# Mutating a minibinder against an SCP2 domain-containing protein

The target was an SCP2 domain-containing protein from Eubacteriales.

Target sequence: MTFQDAFNEIKGIFSHANVQDYRGHLAIQVTMTGEGGGTFYIEFSDGNVAIEPYDYNDHDVWFISDTNDFLQIARGEMNVVAAYTVGKVRVEGDLGKASEIQRLVGWTRH

Starting minibinder: SEALRRAIRRKKKELRDLHRFEALLKRSVRRPFGDGLEDESGDEPGSLRARDRALAEEALPAFPRKFARVRAEIAALEAQ

Here is the predicted structure of the unmutated complex.
């Protein structure tokens, strides 16, 4: 799996996030390691989402995980709070904001 | 110093966030209420709920050590 394949899947998932009523700003830097790894950001801002393969210097939170683990999180197959707790994802920055990603993507299992 | 006070505030917030995470994961392992009528659906083997429960059960024992680590970091900062 290439970075482009993984990024395109993640972008597809987050592009359908239910953000119409979101009023605020949340910037997430993501670094995926291993096969298919790379860096991108996800930005939620006032009803919009942007996902780009660039650094976001003033990010609120930074996720670091291997590519497969992040894909499972993005697909809603793995609880991000649990993944952080067991060390499958490293989270730097505002932990409270890190947990908001699940609500915005519509992962109702948490 | 002001930088030190900010570092202490950030670590205390981290501790509060960890307590909130523990509470969220405990909800993931709790059994359905005895509203009786209800509630044998959603927990089938292999379901997303069953997998979420299993991961939460794996994660919860790590919290005492995480709390102790962050409390020790706060104490070290306050001792400066």
């Amino acid at each position: 799996m290439t970075f482009q394949d993984a990024f395109n899947e993640i972008k597809g998932i987050f592009s359908h996030a239910n953000v119409q009523d979101y009023r605020g700003h949340l910037a997430i830097q993501v670094t995926m390691t291993g096969e298919g790894g790379g860096t991108f950001y996800i930005e939620f801002s006032d009803g919009n989402v942007a996902i780009e393969p660039y650094d976001y210097n003033d990010h609120d939170v930074w996720f670091i995980s291997d590519t497969n683990d992040f894909l499972q999180i993005a697909r809603g197959e793995m609880n991000v709070v649990a993944a952080y707790t067991v060390g499958k994802v490293r989270v730097e920055g505002d932990l409270g904001k890190a947990s908001e990603i699940q609500r915005l993507v519509g992962w109702t299992r948490h | 110093s002001e930088a030190l006070r900010r570092a202490i505030r950030r670590k205390k917030k981290e501790l509060r966030d960890l307590h909130r995470f523990e509470a969220l994961l405990k909800r993931s392992v709790r059994r359905p209420f005895g509203d009786g009528l209800e509630d044998e659906s959603g927990d089938e083997p292999g379901s997303l709920r069953a997998r979420d429960r299993a991961l939460a059960e794996e994660a919860l024992p790590a919290f005492p050590r995480k709390f102790a680590r962050v409390r020790a970091e706060i104490a070290a900062l306050e001792a400066q």

All structures here were computed, so every effect on binding is a prediction and not a measurement.

## 1. D52Q

D52Q, in the binder's second helix, gave a higher predicted affinity than the starting design. Asp52 had only grazed the target's Asn79, whereas Gln52 hydrogen-bonded to the backbone of the target's Gly76 and Glu77 and packed against Glu77. Glutamine is longer, uncharged and able to donate hydrogen bonds, which probably suited a loop carrying an acidic residue. Although the binder's Arg20 lost its hydrogen bond to the target's Ser99, this variant became the best design so far.

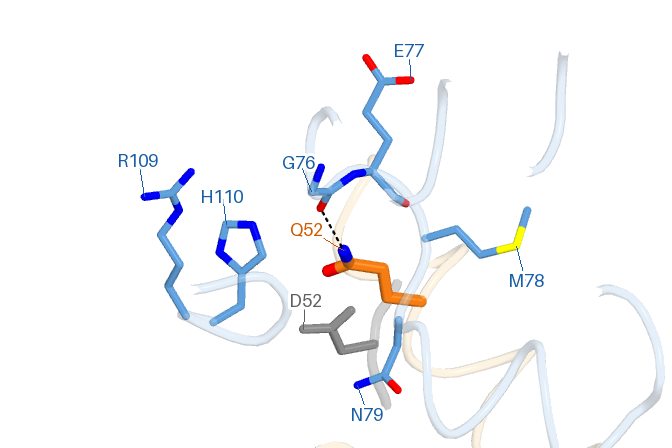
D52Q near the target's Gly76, Glu77 and Asn79, with the old side chain in gray, the new one in orange and target residues in blue. Each close-up shows one of several predicted models, with close polar atoms joined by dashes; only those that persist from model to model count as bonds in the text.

## 2. K66T

With K66T, also in the second helix, the design was a far poorer predicted binder. Lys66 had packed against the target's Thr85, but Thr66 made no lasting contact. Lysine's long hydrocarbon stem can act as a packing surface, and threonine was probably too short to replace it. A new contact between the binder's Phe33 and the target's Arg109 did not compensate, and Lys66 stayed.

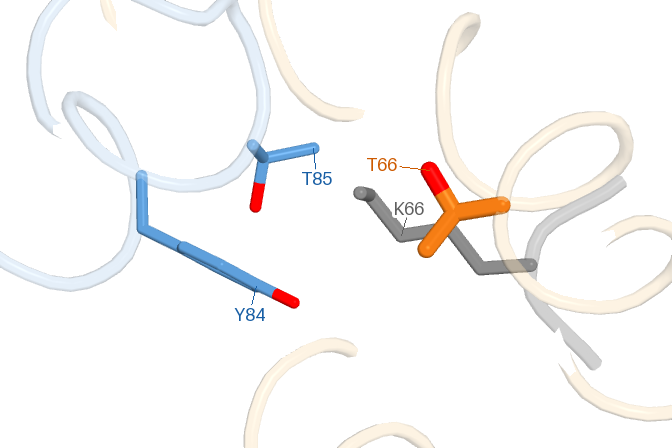
K66T beside the target's Tyr84 and Thr85.

## 3. P32K

Predicted affinity was much higher with P32K, at the end of the first helix. Pro32 had had no stable contact with the target, while Lys32 hydrogen-bonded to the backbone of the target's last residue, His110. Meanwhile the binder's Leu25 lost touch with the target's Val81, and Gln52 gave up its bond to the target's Gly76. The new bond may have helped, but so may freeing the backbone from proline's rigid ring. P32K joined D52Q in the best design so far.

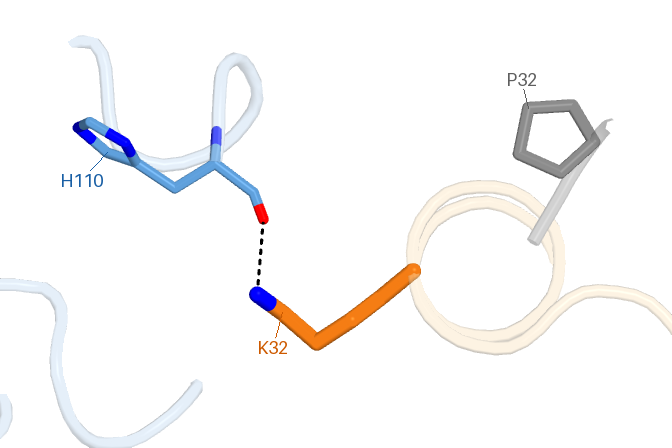
P32K and the target's His110, with the old binder superimposed on the new pose.

## 4. L25V

L25V, in the first helix, was predicted to be damaging. Leu25 had rested on the target's Ala82, and Val25 touched both Ala82 and Val81, so lost contacts did not explain the result. Valine is smaller and less comfortable in a helix, either of which could have mattered. Leucine was retained.

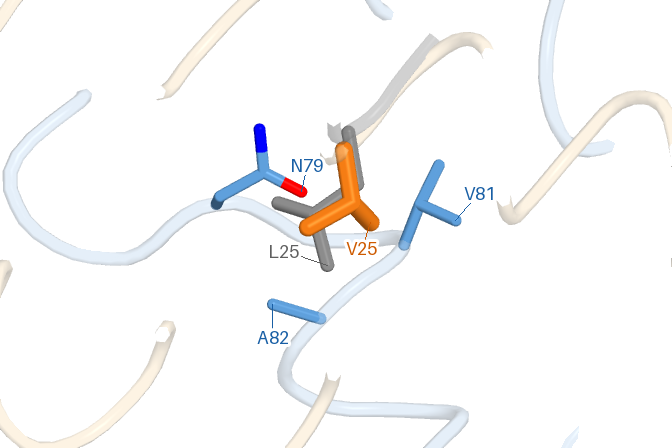
L25V next to the target's Asn79, Val81 and Ala82.

## 5. Q52I

Q52I made a poorer predicted binder than the best design so far. Gln52 had hydrogen-bonded to the backbone of the target's Glu77, but Ile52, with no polar group on its side chain, only brushed that residue. The bond from the binder's Lys32 to the target's His110 also disappeared. Taken with the original aspartate, this suggested that the loop preferred a hydrogen-bond donor with some reach, and Gln52 stayed.

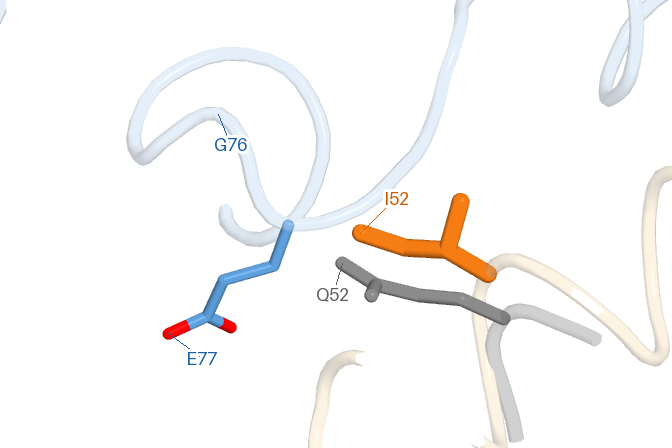
Q52I beside the target's Gly76 and Glu77.

## 6. L55F and K66N

Together, L55F and K66N in the second helix lowered predicted affinity sharply. Leu55 had packed against the target's Met78, Ala82, Val86 and Lys88, and Phe55 kept these partners while adding Ala83. Asn66 replaced lysine's packing on the target's Thr85 with a hydrogen bond to its backbone.

Elsewhere, the binder's Ala59 left Thr85 and its Lys32 lost the bond to the target's His110, while its Ala62 and Glu14 gained contacts with the target's Thr85 and Leu95, respectively. The bulkier ring may have shifted the helix, or the loss of lysine may have been enough. The two effects could not be separated, and neither mutation was kept.

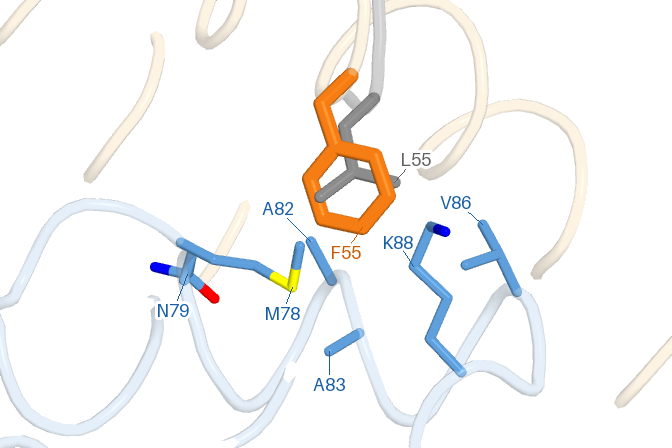
L55F among the target's Met78, Ala82, Ala83, Val86 and Lys88.

## 7. L18P

The L18P variant, altered within the first helix, had a lower predicted affinity. Leu18 had packed against the target's Tyr84, and Pro18 made no persistent contact. Its neighbors rearranged too: the binder's Lys13 lost its salt bridge to the target's Asp94, and Asp17 moved away from the target's Asp94 and Leu95. New interactions, including a salt bridge from the binder's Lys11 to the target's Glu92 and a hydrogen bond from its Glu14 to the target's Tyr84, did not make up the difference. Proline probably both removed useful packing and distorted the helix, and it was not carried forward.

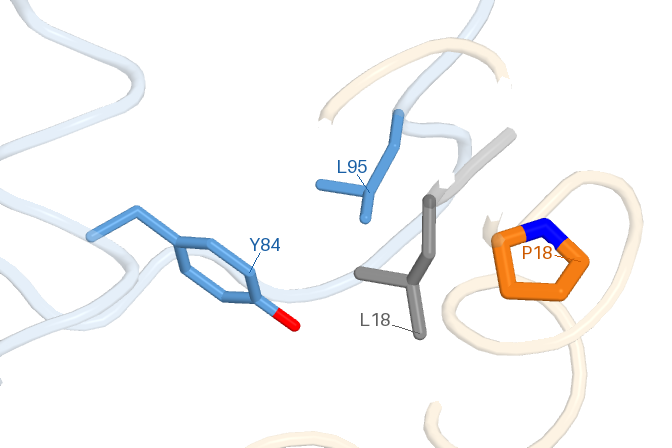
L18P near the target's Tyr84 and Leu95.

## 8. L25G

L25G was predicted to be severely damaging. Where Leu25 had packed on the target's Ala82, Gly25 merely skimmed the target's Val81. Glycine has no side chain to cover this nonpolar patch and tends to loosen helices. The decline from leucine through valine to glycine fit a need for both hydrophobic bulk and helix stability, so Leu25 remained.

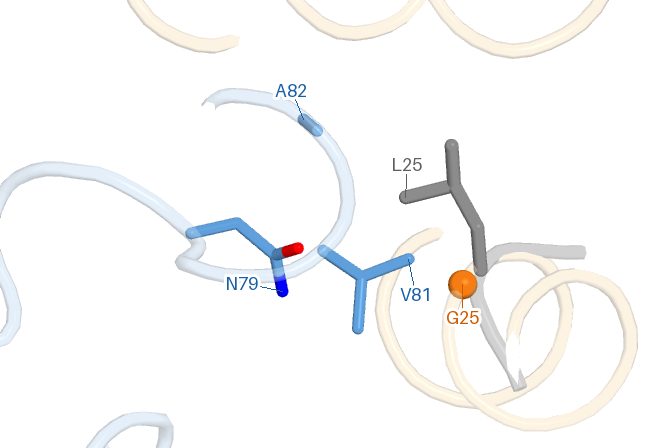
L25G beside the target's Asn79, Val81 and Ala82.

## 9. A59L and K66Y

Combining A59L and K66Y in the second helix produced a much poorer predicted binder. Ala59 had sat against the target's Ala82 and Thr85, with Lys66 also on Thr85. The variant could not be placed reliably on the target, so no new contacts could be assigned. Leucine may have been too large for the space alanine occupied, but tyrosine could also have been responsible. Both mutations were dropped.

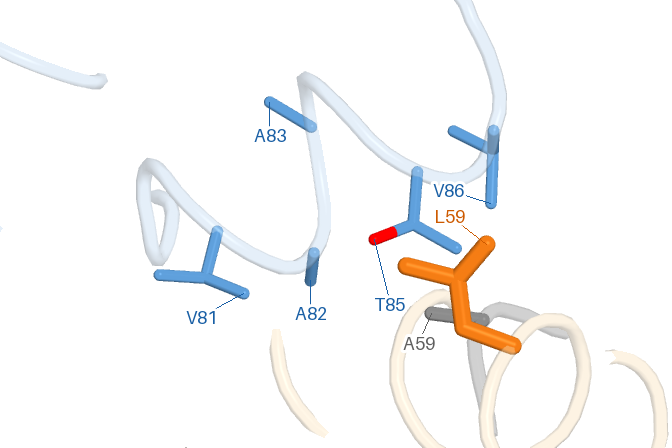
A59L near the target's Val81, Ala82 and Thr85, with the variant superimposed on the earlier design's pose.

## 10. F21M

F21M, in the first helix, was predicted to be tolerated, leaving affinity about the same. Phe21 had packed against the target's Val81, Tyr84, Leu95 and Ser99, while Met21 kept only Val81 and Tyr84. A flexible hydrophobic chain apparently covered enough of the patch without an aromatic ring. The binder's Lys32 also lost its bond to the target's His110, hinting that this bond was dispensable. With no gain, the best design so far kept Phe21.

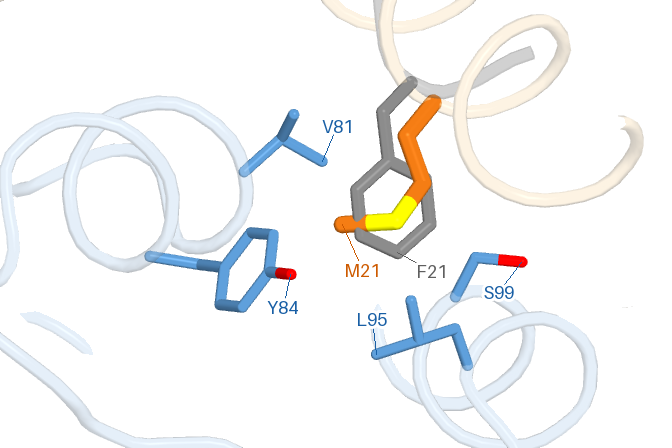
F21M among the target's Val81, Tyr84, Leu95 and Ser99.

## 11. L55F and A59M

Predicted affinity was far lower when L55F was paired with A59M. Leu55 and Ala59, a helical turn apart, had both packed on the target's Ala82 and between them covered its Met78, Thr85, Val86 and Lys88. The model found no trustworthy binding position for this variant. Enlarging both residues plausibly kept the second helix from settling against the target, though neither could be blamed alone. The pair was discarded.

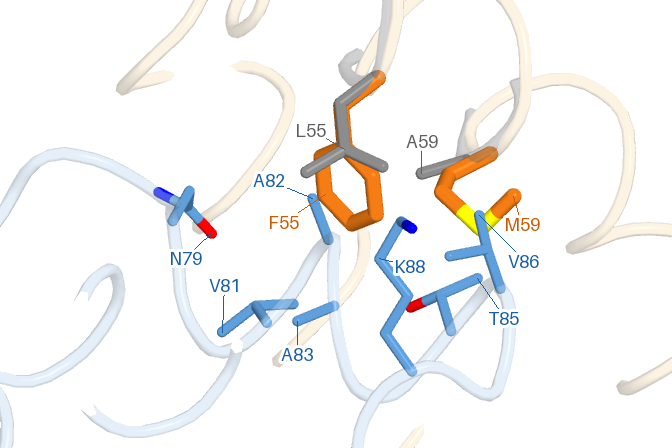
L55F and A59M near the target's Ala82, Thr85, Val86 and Lys88, with the variant overlaid on the earlier design's pose.

## 12. R51L

R51L, in the second helix, yielded a poorer predicted binder. Arg51 had made only glancing contact with the target's Gln72, and Leu51 had no regular partner. The bond between the binder's Lys32 and the target's His110 vanished, but F21M had lost it without penalty. The contacts therefore offered little explanation, and Arg51 was kept.

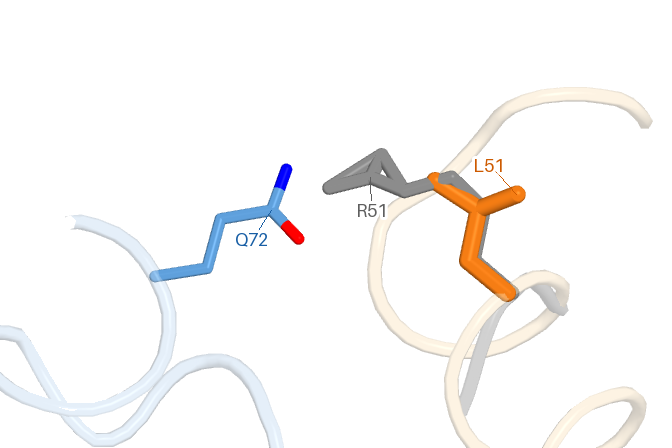
R51L near the target's Gln72.

## 13. L18N

L18N lowered predicted affinity. Asn18 made only faint contact with the target's Tyr84, on which Leu18 had packed. The binder's Asp17 moved away from the like-charged Asp94 of the target but lost its hydrogen bond to the backbone of the target's Gly96, and the binder's Lys66 came off the target's Thr85. Like proline, asparagine is a poor helix former and offers less hydrophobic surface than leucine, which could explain both results. Leu18 stayed.

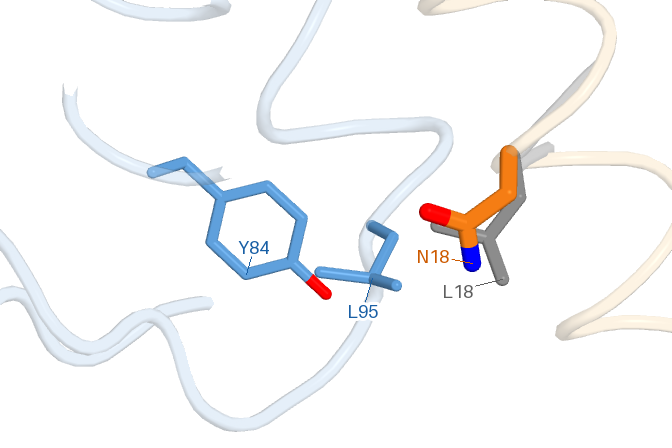
L18N beside the target's Tyr84 and Leu95.

## 14. S28Q and E57R

S28Q in the first helix and E57R in the second were jointly predicted to be advantageous. Ser28 had scarcely reached the target's Asn79, whereas the longer Gln28 hydrogen-bonded to the target's Asn79 and Gln102. Neither Glu57 nor Arg57 had a lasting target contact. The binder's Leu18 gained packing on the target's Leu95, and its Lys32 let go of the target's His110.

Gln28 offered the more visible explanation, since its amide can both donate and accept hydrogen bonds. However, the charge reversal at position 57 could have contributed indirectly, and neither mutation was tried alone. Both entered the best design so far.

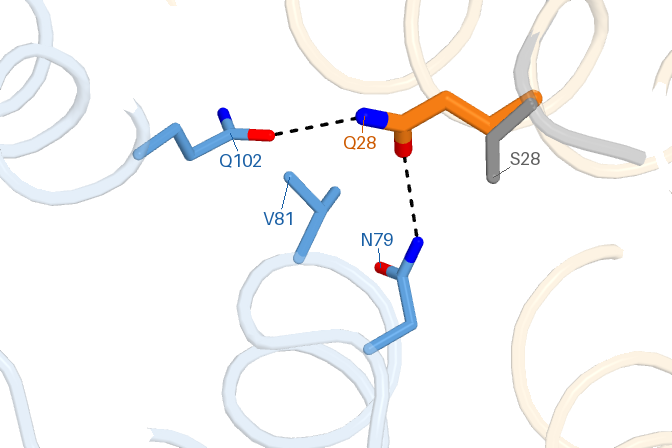
S28Q with the target's Asn79, Val81 and Gln102.

## 15. K66G

The K66G variant was a poorer predicted binder than the new best design so far. Gly66 could not reproduce lysine's packing on the target's Thr85. The binder's Leu18 also lost contact with the target's Leu95, while its Glu14 gained it. As with threonine, the likely problem was insufficient reach, although the contacts did not explain why glycine cost less, and the parent designs differed. Lys66 was retained.

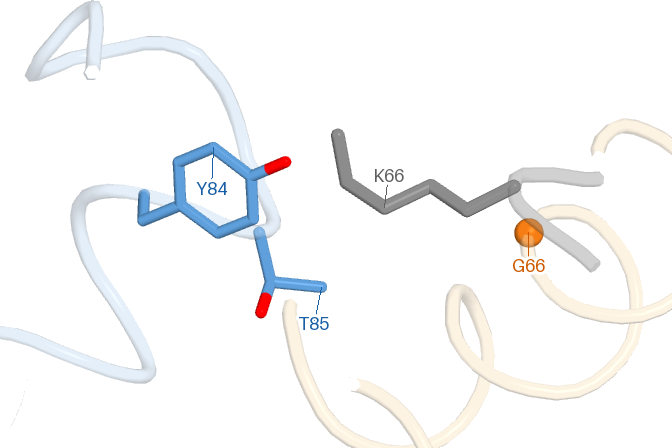
K66G near the target's Tyr84 and Thr85.

## 16. L55F and F63W

L55F with F63W, both in the second helix, was predicted to be highly damaging. Phe55 again added the target's Ala83 to leucine's partners. Trp63 preserved the packing of Phe63 on the target's Thr85 and added a hydrogen bond to it, and the binder's Lys32 regained its bond to the target's His110. These gains did not explain the drop, though the larger rings may have crowded the interface. Every variant containing L55F fared much worse, making it a suspect, but it was never tested alone. Neither mutation was kept.

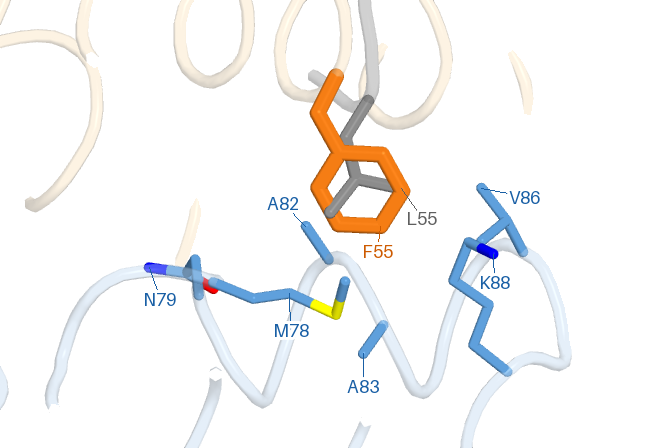
L55F against the target's Met78, Ala82, Ala83, Val86 and Lys88.

## The final design and what the target favors

The best design overall came from variant 14 and carried S28Q, P32K, D52Q and E57R. It was a far better predicted binder than the starting design, with a confidently modeled interface.

Final sequence: SEALRRAIRRKKKELRDLHRFEALLKRQVRRKFGDGLEDESGDEPGSLRARQRALAREALPAFPRKFARVRAEIAALEAQ

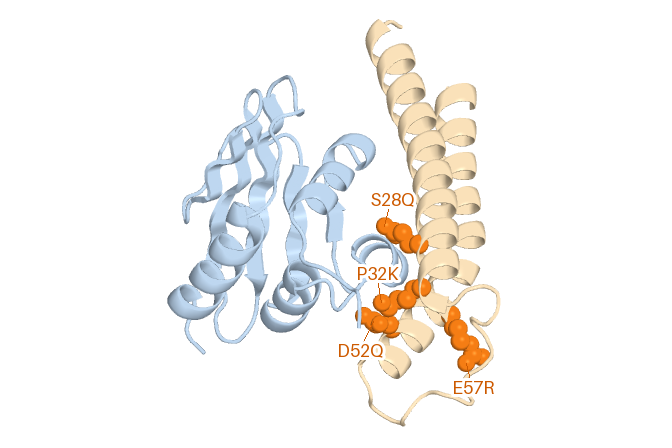
The final complex, with the target in pale blue, the binder in pale orange and side chains that differ from the start as orange spheres.

The predictions favored hydrophobic, helix-friendly side chains over the target's Val81, Ala82, Tyr84 and Leu95: leucine at binder positions 18 and 25, and phenylalanine or methionine at 21. In the second helix they favored keeping Leu55, the small Ala59, Phe63 and the long Lys66 along the target surface formed by Met78, Ala82, Thr85 and Val86. The evidence for positions 55, 59 and 63 came only from paired mutations.

Around that core, the models favored glutamine at binder position 52 for the backbone of the target's Glu77, and Gln28, introduced together with Arg57, for the target's Asn79 and Gln102. They also preferred arginine to leucine at 51 and lysine to proline at 32, although the final design lacked the Lys32 hydrogen bond. The binder's Lys13 salt bridge to the target's Asp94 and the contacts of its Asp17, Leu48 and Glu58 were present but never probed by mutating those residues.

The predictions argued against shortening the binder's side chains at 18, 25 or 66, putting proline or glycine at those helical contacts, or adding bulk in pairs along the second helix, even when that created extra contacts.